# Design review: an antibody Fv against a 4Fe-4S Mo/W bis-MGD-type domain-containing protein

The binder covered a surface made of one helix face, a short strand and neighbouring loops, with hydrophobic side chains lying among charged and polar ones. The target was a 4Fe-4S Mo/W bis-MGD-type domain-containing protein from the Terrabacteria group, possibly just one domain of it.

Target sequence: MSSNERKVTCLVCPRGCIMTVTSDLKVSGNFCARGIPYALQEVKEPKRNLTYVVKVAGKETPLPVRTDEMIAKHLIPEVVKILRQTVVQAPVAFNAVIIENVLGTGVNIISSAELK

Starting design: VH: QVQLVQSGAEVKKPGASVKVSCKASGYTNIDLPAHWVRQAPGQGLEWMGRIIPYLDETKYAPRLQDRVTMTRDTSTSTVYMELSSLRSEDTAVYYCARRGVIGRLYWGQGTTVTVSS VL: DVVMTQSPLSLPVTLGQPASISCKSSQSLLSSNGKTLLNWFQQRPGQSPRRLIYEASKRVSGVPDRFSGSGSGTDFTLKISRVEAEDVGVYYCMQSLQFPHTFGQGTRLEIK

Folding the sequences together gives this model.
């Protein structure tokens, strides 16, 4: 296998296709068309959506949260450490911004539920 | 309650350095970005830079880049701003600001630095 | 640097009346992920600043709903629907799209 090629496993296709991306950005090994943009993004900068929970002051039930955009994969462990330390108080509206611009990424952490 | 407490006022001569501390206390030990903003007497606000303590990552205003250093001590939830080669135009109130949750931005009480001969 | 220009610089207002402050940026504040990175701050006499608005129109938790932000691109407005005595102070816009972050020169709101 040449040093100009990278292997990427497709996470959008149920087949889990193992694709090859060349240095001139040609993608092969995909079964469906959605594999192509996925493979290109993965070799450039892998990004993921994140869902998690944060503590609620005075309550045992946590509040579900998510990123409002995909975030760089390598930052997710750091974001999780921040979310484990985060405590919110009622009320919190659905989609309210819990943490603005987390770690300077331009990505907000938002509420996935309403907290009365 | 989250509080940011800054170190006390300083009087310095030109050419000296000053290091201002900003300690967070309260229930939030969130190690989110800290910003430093200064305000000369009777003037507006000037952004000096920010540090992301969790990553030990800094960004400085270009006109201060050669003279400013921002550091942190995560064990004490404290961030620092050091400004060297002080000039009279550095006379200002220096504020730290740290992000909280739900769009909140917590501010320290300000630290007056006076540079005079 | 992105230049932020506020108008008016001095704003006398009668209690209970509306107030409006304009802020213009030298370039668009729209980020690549669709967020408009414009902030409004209030500084009461003798106090530290506090943020009122972020992302052009989002009110910080605990800020009274008489404050609202609007605008896009390069033109932004902070409105106070009914001015109260506690609203006296200086208001700053700030862009956070590019380093260095830059403030407008401030608008002094006074009760006449």
């Amino acid at each position: 296998m040449s040093s100009n090629e990278r292997k990427v496993t497709c996470l959008v296709c149920p087949r889990g296709c193992i694709m090859t991306v060349t240095s001139d950005l040609k993608v092969s090994g995909n079964f469906c068309a959605r594999g192509i943009p996925y493979a290109l993004q993965e070799v450039k900068e892998p990004k993921r959506n994140l869902t998690y929970v944060v503590k609620v002051a005075g309550k045992e039930t946590p509040l579900p949260v998510r990123t409002d955009e995909m975030i760089a994969k390598h930052l997710i462990p750091e974001v999780v450490k921040i979310l484990r330390q985060t405590v919110v108080q009622a009320p919190v509206a659905f989609n309210a911004v819990i943490i603005e611009n987390v770690l300077g990424t331009g990505v907000n952490i938002i509420s996935s539920a309403e907290l009365k | 309650q989250v509080q940011l407490v800054q170190s006390g006022a300083e009087v310095k001569k030109p050419g000296a350095s000053v290091k201002v501390s900003c300690k967070a206390s309260g229930y939030t030990n969130i190690d989110l970005p800290a910003h430093w903003v200064r305000q000369a007497p009777g003037q507006g606000l000037e952004w000096m830079g920010r540090i992301i303590p969790y990553l030990d990552e800094t960004k400085y205003a270009p006109r201060l880049q050669d003279r400013v250093t921002m550091t942190r001590d995560t064990s004490t939830s404290t961030v620092y701003m050091e400004l060297s080669s002080l000039r009279s135009e550095d006379t200002a109130v220096y504020y730290c600001a740290r992000r909280g949750v739900i769009g909140r931005l917590y501010w320290g009480q300000g630290t007056t630095v006076t540079v005079s001969s | 640097d992105v230049v932020m220009t506020q108008s008016p610089l001095s704003l006398p207002v009668t209690l209970g009346q509306p107030a409006s402050i304009s802020c213009k940026s030298s370039q668009s504040l729209l980020s690549s992920n669709g967020k408009t990175l414009l902030n409004w701050f209030q500084q009461r006499p003798g106090q530290s600043p506090r943020r009122l608005i972020y992302e052009a129109s989002k009110r910080v938790s605990g800020v009274p709903d008489r404050f609202s932000g609007s605008g896009s691109g390069t033109d932004f407005t902070l409105k106070i629907s009914r001015v109260e005595a506690e609203d006296v102070g200086v208001y700053y816009c700030m862009q956070s799209l590019q380093f260095p972050h830059t403030f407008g020169q401030g608008t002094r709101l006074e009760i006449k």

Numbering is sequential along each chain shown. The covered surface included target E78, K81, I82 and Q85 on the helix, T86 to V88 on the strand, the stretch from A96 to N108, and the loop residues D68, E69 and V92.

All structures and outcomes here were predicted by a model, and none was checked by experiment. Each trial was compared with the baseline, meaning the best design up to that point.

## 1. Heavy-chain I30V+L32R+L55Y

With heavy-chain I30V+L32R+L55Y, the binder was predicted to bind far less tightly, and the starting design remained the baseline. Heavy-chain L32 had rested against target I82 and I99, and heavy-chain L55 against target L103, while heavy-chain I30 had no consistent partner. The mutant could not be placed reliably. A charge at the hydrophobic position 32 was a plausible cause, but the mutations were not separated.

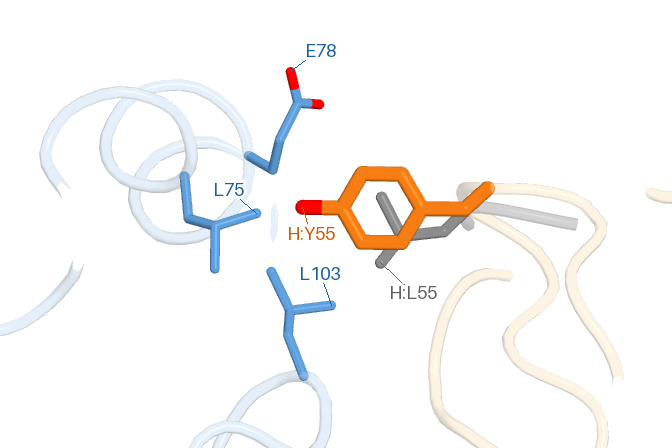
Heavy-chain L55Y laid onto the earlier pose, with the old side chain gray, the new one orange and target L75, E78 and L103 blue. Throughout, dashed lines are the polar contacts of just the one model drawn; the text goes by what most predictions agree on, which may be fewer bonds.

## 2. Light-chain K35L

The light-chain K35L mutant looked like a large step backward in predicted binding and was dropped. The lysine had formed a salt bridge with target D68 and a hydrogen bond to the backbone of target G106. Leucine can form neither, which probably explained why no dependable pose emerged.

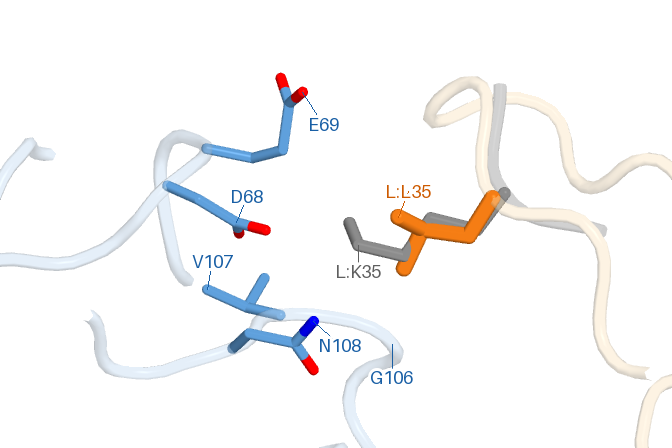
Light-chain K35L laid onto the earlier pose, near target D68, G106 and N108.

## 3. Heavy-chain Y54L

Once edited by heavy-chain Y54L, the binder was expected to bind far more strongly, and it became the baseline. The tyrosine had hydrogen-bonded to target E78 and leaned on E78 and K81. Leucine gave up that bond, stayed against E78 and reached target I82 and L103. Covering this hydrophobic patch seemed worth more than the polar contact.

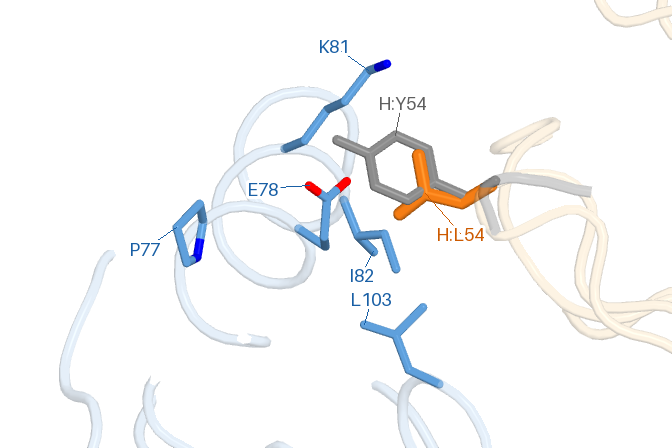
Heavy-chain Y54L with target E78, K81, I82 and L103.

## 4. Light-chain K35R

The light-chain K35R change hurt predicted binding and was not kept. Arginine preserved the salt bridge with target D68, but traded the G106 backbone bond and N108 contact for contact with V97. Other contacts shifted too, with light-chain Y54 leaving target V97 and E100. Positive charge alone was apparently not enough, perhaps because arginine's broader tip fitted less well.

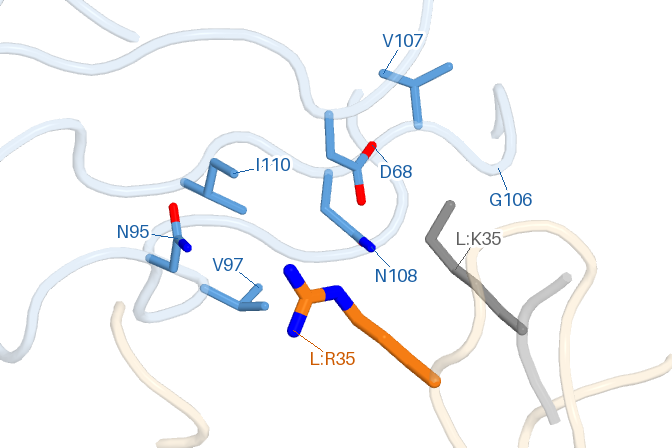
Light-chain K35R among target D68, V97, G106 and N108.

## 5. Heavy-chain G103Y

The heavy-chain G103Y variant was one to drop, with far worse computed binding. Glycine had only grazed target V97, whereas tyrosine pressed against it. That added contact did not explain the loss, though the CDR-H3 loop may have needed glycine's small size or backbone freedom.

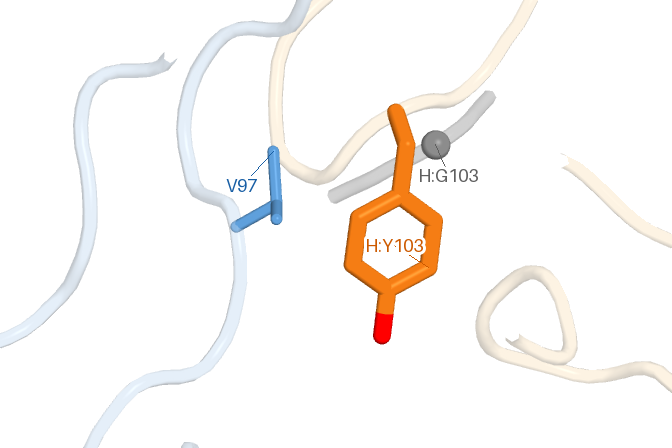
Heavy-chain G103Y beside target V97.

## 6. Heavy-chain I102L

With heavy-chain I102L, the modelled binder appeared to bind more tightly, and the mutation joined the baseline. Both residues lay against target I98 and made a backbone-to-backbone hydrogen bond with it, so the local contacts did not account for the gain. Elsewhere, heavy-chain Y27 acquired a hydrogen bond to the backbone of target V87.

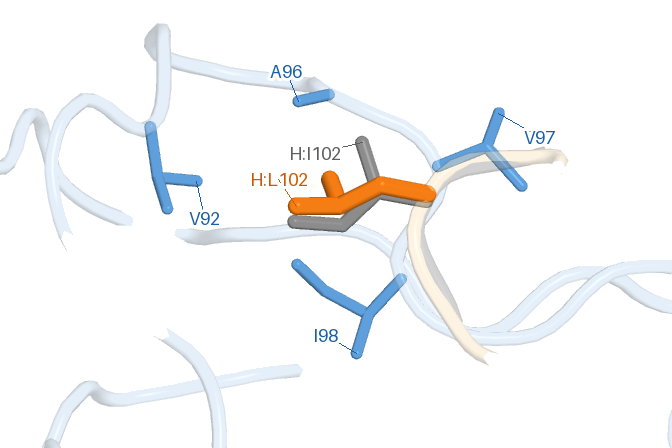
Heavy-chain I102L with target V92, A96, V97 and I98.

## 7. Heavy-chain N29L+L102F + light-chain Y54F

The mutant combining heavy-chain N29L+L102F with light-chain Y54F looked like an improvement in predicted binding and became the baseline. At heavy-chain 29, leucine lost asparagine's hydrogen bond to the target I82 backbone, kept contact with Q85 and added T86. Heavy-chain F102 retained the backbone bond and packing with target I98 while extending to V88 and V92, a hydrophobic group suited to a larger ring. Light-chain F54 met target V97 and E100 as the tyrosine had.

Nearby, heavy-chain T28 gained a hydrogen bond to the target Q85 backbone, while heavy-chain Y27 let go of target V87. No single mutation could be given the credit.

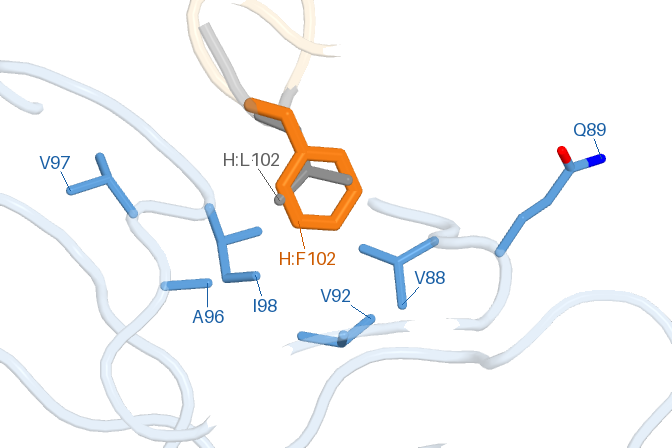
Heavy-chain L102F with target V88, V92 and I98.

## 8. Heavy-chain L54H

Edited by heavy-chain L54H, the binder was expected to bind less strongly, so leucine stayed. Histidine hydrogen-bonded to target E78 and still touched L103, but lost K81 and I82. Heavy-chain T28 and L29 also lost contacts around target Q85. Like tyrosine before it, histidine bonded to E78 and missed I82, suggesting that nonpolar fit mattered more here.

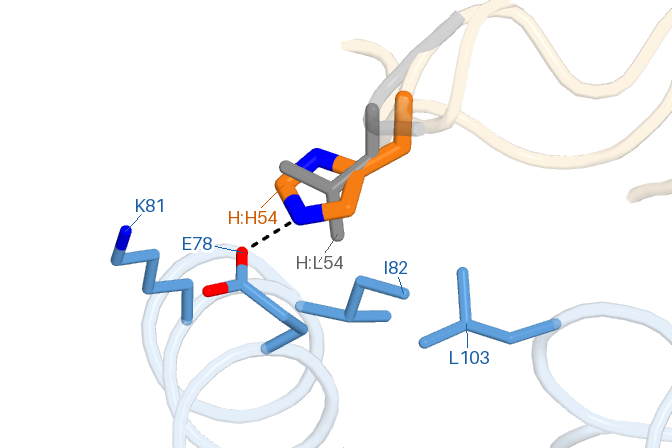
Heavy-chain L54H with target E78, K81, I82 and L103.

## 9. Heavy-chain G103Y

The heavy-chain G103Y change, repeated on the newer baseline, badly hurt predicted binding and was again rejected. Where glycine had brushed target E100, tyrosine lay against V97 and E100. Heavy-chain R99 gained a salt bridge with target E100, but contacts disappeared elsewhere, including heavy-chain L55 with target L103 and light-chain K35 with target N108. The extra bulk may have disturbed how both chains were seated.

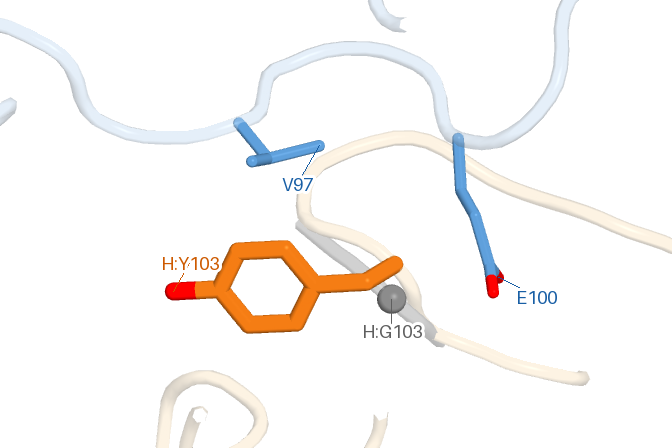
Heavy-chain G103Y beside target V97 and E100.

## 10. Light-chain N33Q

The light-chain N33Q variant brought no real gain or loss in computed binding, and the baseline stood. Glutamine kept the contact with target E69 and moved its hydrogen bond from the backbone of G106 to that of T105, while still touching G106. Either amide seemed able to serve this loop.

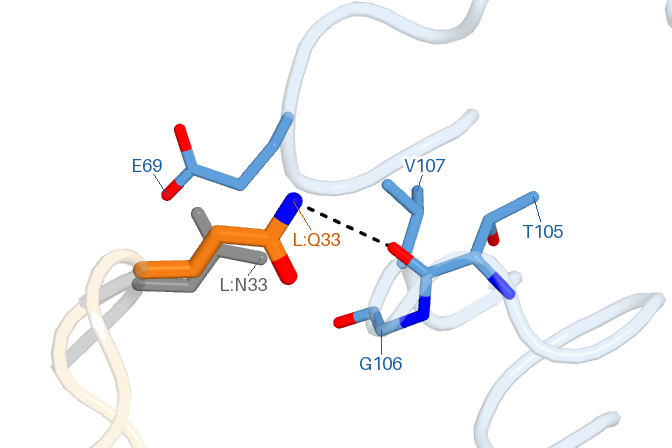
Light-chain N33Q near target E69, T105 and G106.

## 11. Heavy-chain I30P

With heavy-chain I30P, the binder was predicted to bind about as tightly, and isoleucine was retained. It had only skimmed target Q85, and proline found no lasting partner, consistent with a peripheral position. Heavy-chain T28 lost its bond to target Q85, and light-chain K58 its contact with target V97, at no evident cost.

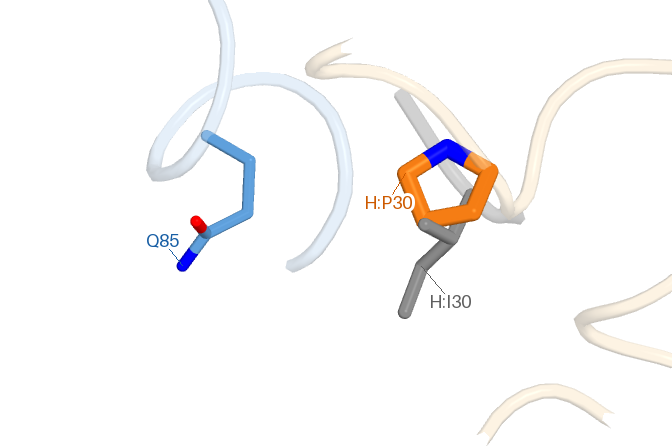
Heavy-chain I30P beside target Q85.

## 12. Heavy-chain L32F

The heavy-chain L32F mutant looked like a step backward in modelled binding and was set aside. Phenylalanine kept leucine's contact with target I82 and added I99. However, heavy-chain T28 lost its bond to target Q85, and heavy-chain L29 left target T86. The ring may have been too large for CDR-H1 to settle closely.

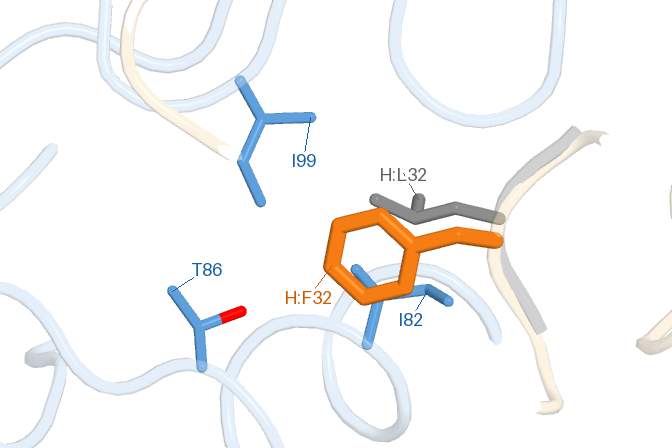
Heavy-chain L32F with target I82, T86 and I99.

## 13. Light-chain E55L

Edited by light-chain E55L, the binder was expected to bind about as strongly, leaving the baseline unchanged. A hydrogen bond to target N108 gave way to nonpolar contact with V97, and heavy-chain R99 settled against target E100. These exchanges seemed to cancel out.

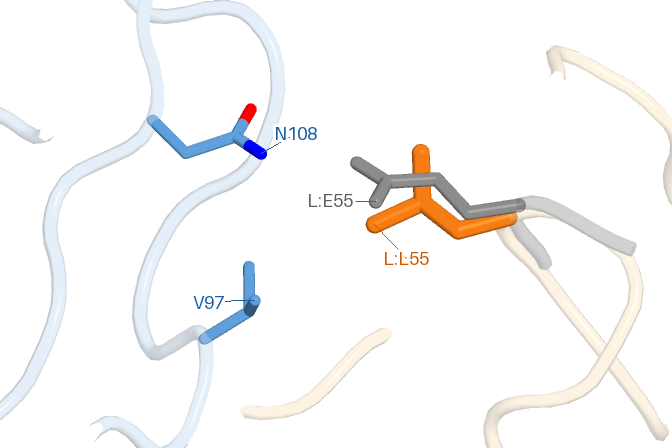
Light-chain E55L with target V97 and N108.

## 14. Light-chain K35S

The light-chain K35S change severely hurt predicted binding and was discarded. Serine lost the salt bridge with target D68 and the G106 backbone bond, and scarcely reached N108. The pose shifted, and heavy-chain T28, L29 and D31 lost interactions with target Q85. The lysine therefore appeared to help position the whole Fv.

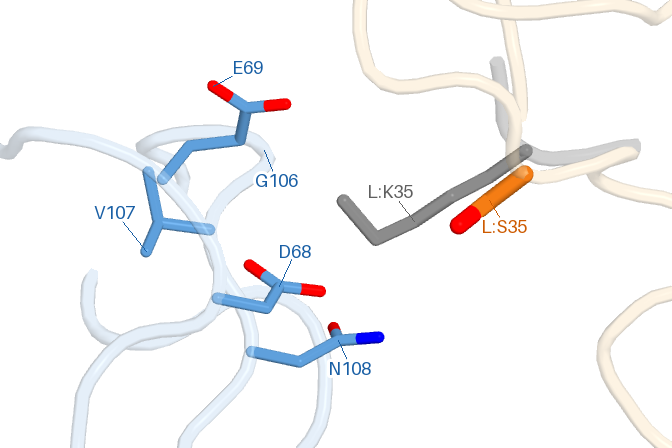
Light-chain K35S near target D68, G106 and N108.

## 15. Heavy-chain L29S

The heavy-chain L29S variant was dropped, with worse computed binding. Serine stayed against target Q85 and hydrogen-bonded to it, but no longer reached T86. New contacts from heavy-chain L55 to target L75 and E78 did not compensate. Leucine's longer nonpolar side chain probably covered the junction of helix and strand better.

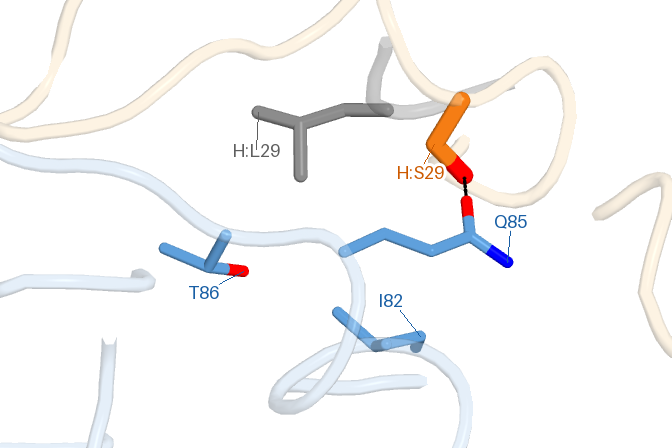
Heavy-chain L29S with target I82, Q85 and T86.

## 16. Heavy-chain V101I

With heavy-chain V101I, the modelled binder appeared to bind about as tightly, and valine stayed. Both side chains rested on target I98, so the extra carbon seemed to add little. Heavy-chain R99 gained a salt bridge with target E100, while heavy-chain T28 lost its bond to target Q85.

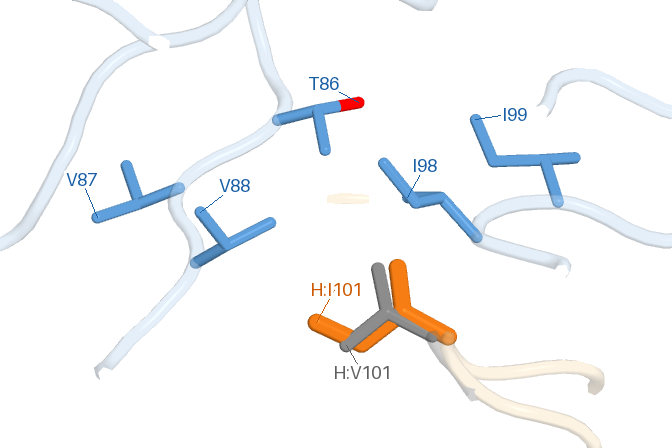
Heavy-chain V101I near target V88, I98 and I99.

## The best design and what the predictions favored

The best design came from trial 7 and carried heavy-chain N29L+Y54L+I102F with light-chain Y54F. It was predicted to bind far better than the start, with a confidently modelled interface.

Final design: VH: QVQLVQSGAEVKKPGASVKVSCKASGYTLIDLPAHWVRQAPGQGLEWMGRIIPLLDETKYAPRLQDRVTMTRDTSTSTVYMELSSLRSEDTAVYYCARRGVFGRLYWGQGTTVTVSS VL: DVVMTQSPLSLPVTLGQPASISCKSSQSLLSSNGKTLLNWFQQRPGQSPRRLIFEASKRVSGVPDRFSGSGSGTDFTLKISRVEAEDVGVYYCMQSLQFPHTFGQGTRLEIK

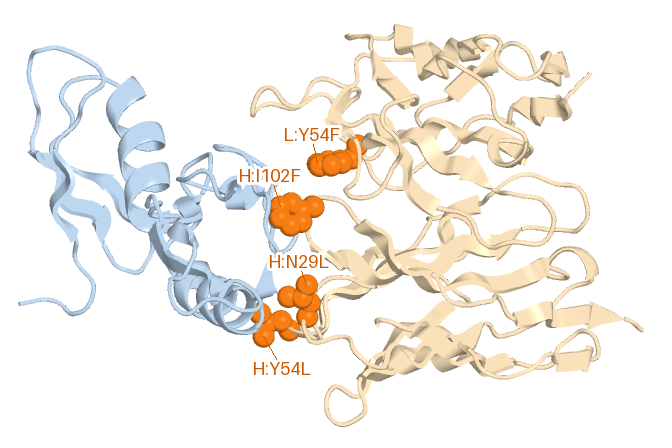
The whole final complex, with the target pale blue, the binder pale orange and side chains that differ from the start as orange spheres.

The predictions favored well-fitted nonpolar side chains on the heavy chain: leucine at 54 against target I82 and L103, leucine at 32 against target I82, and leucine at 29 over target Q85 and T86. Heavy-chain F102 combined a backbone bond to target I98 with reach to V88 and V92, although its contribution was never isolated. On the light chain, they favored lysine at 35, linking target D68 to the G106 backbone. Light-chain R51 formed a salt bridge with target E100 but was never varied. Heavy-chain 30 and 101 and light-chain 33 and 55 tolerated the single mutations tried.

The predictions argued against replacing light-chain K35, even with arginine, against aromatic bulk at heavy-chain G103 or L32, and against trading nonpolar contact for a hydrogen bond at heavy-chain 29 or 54.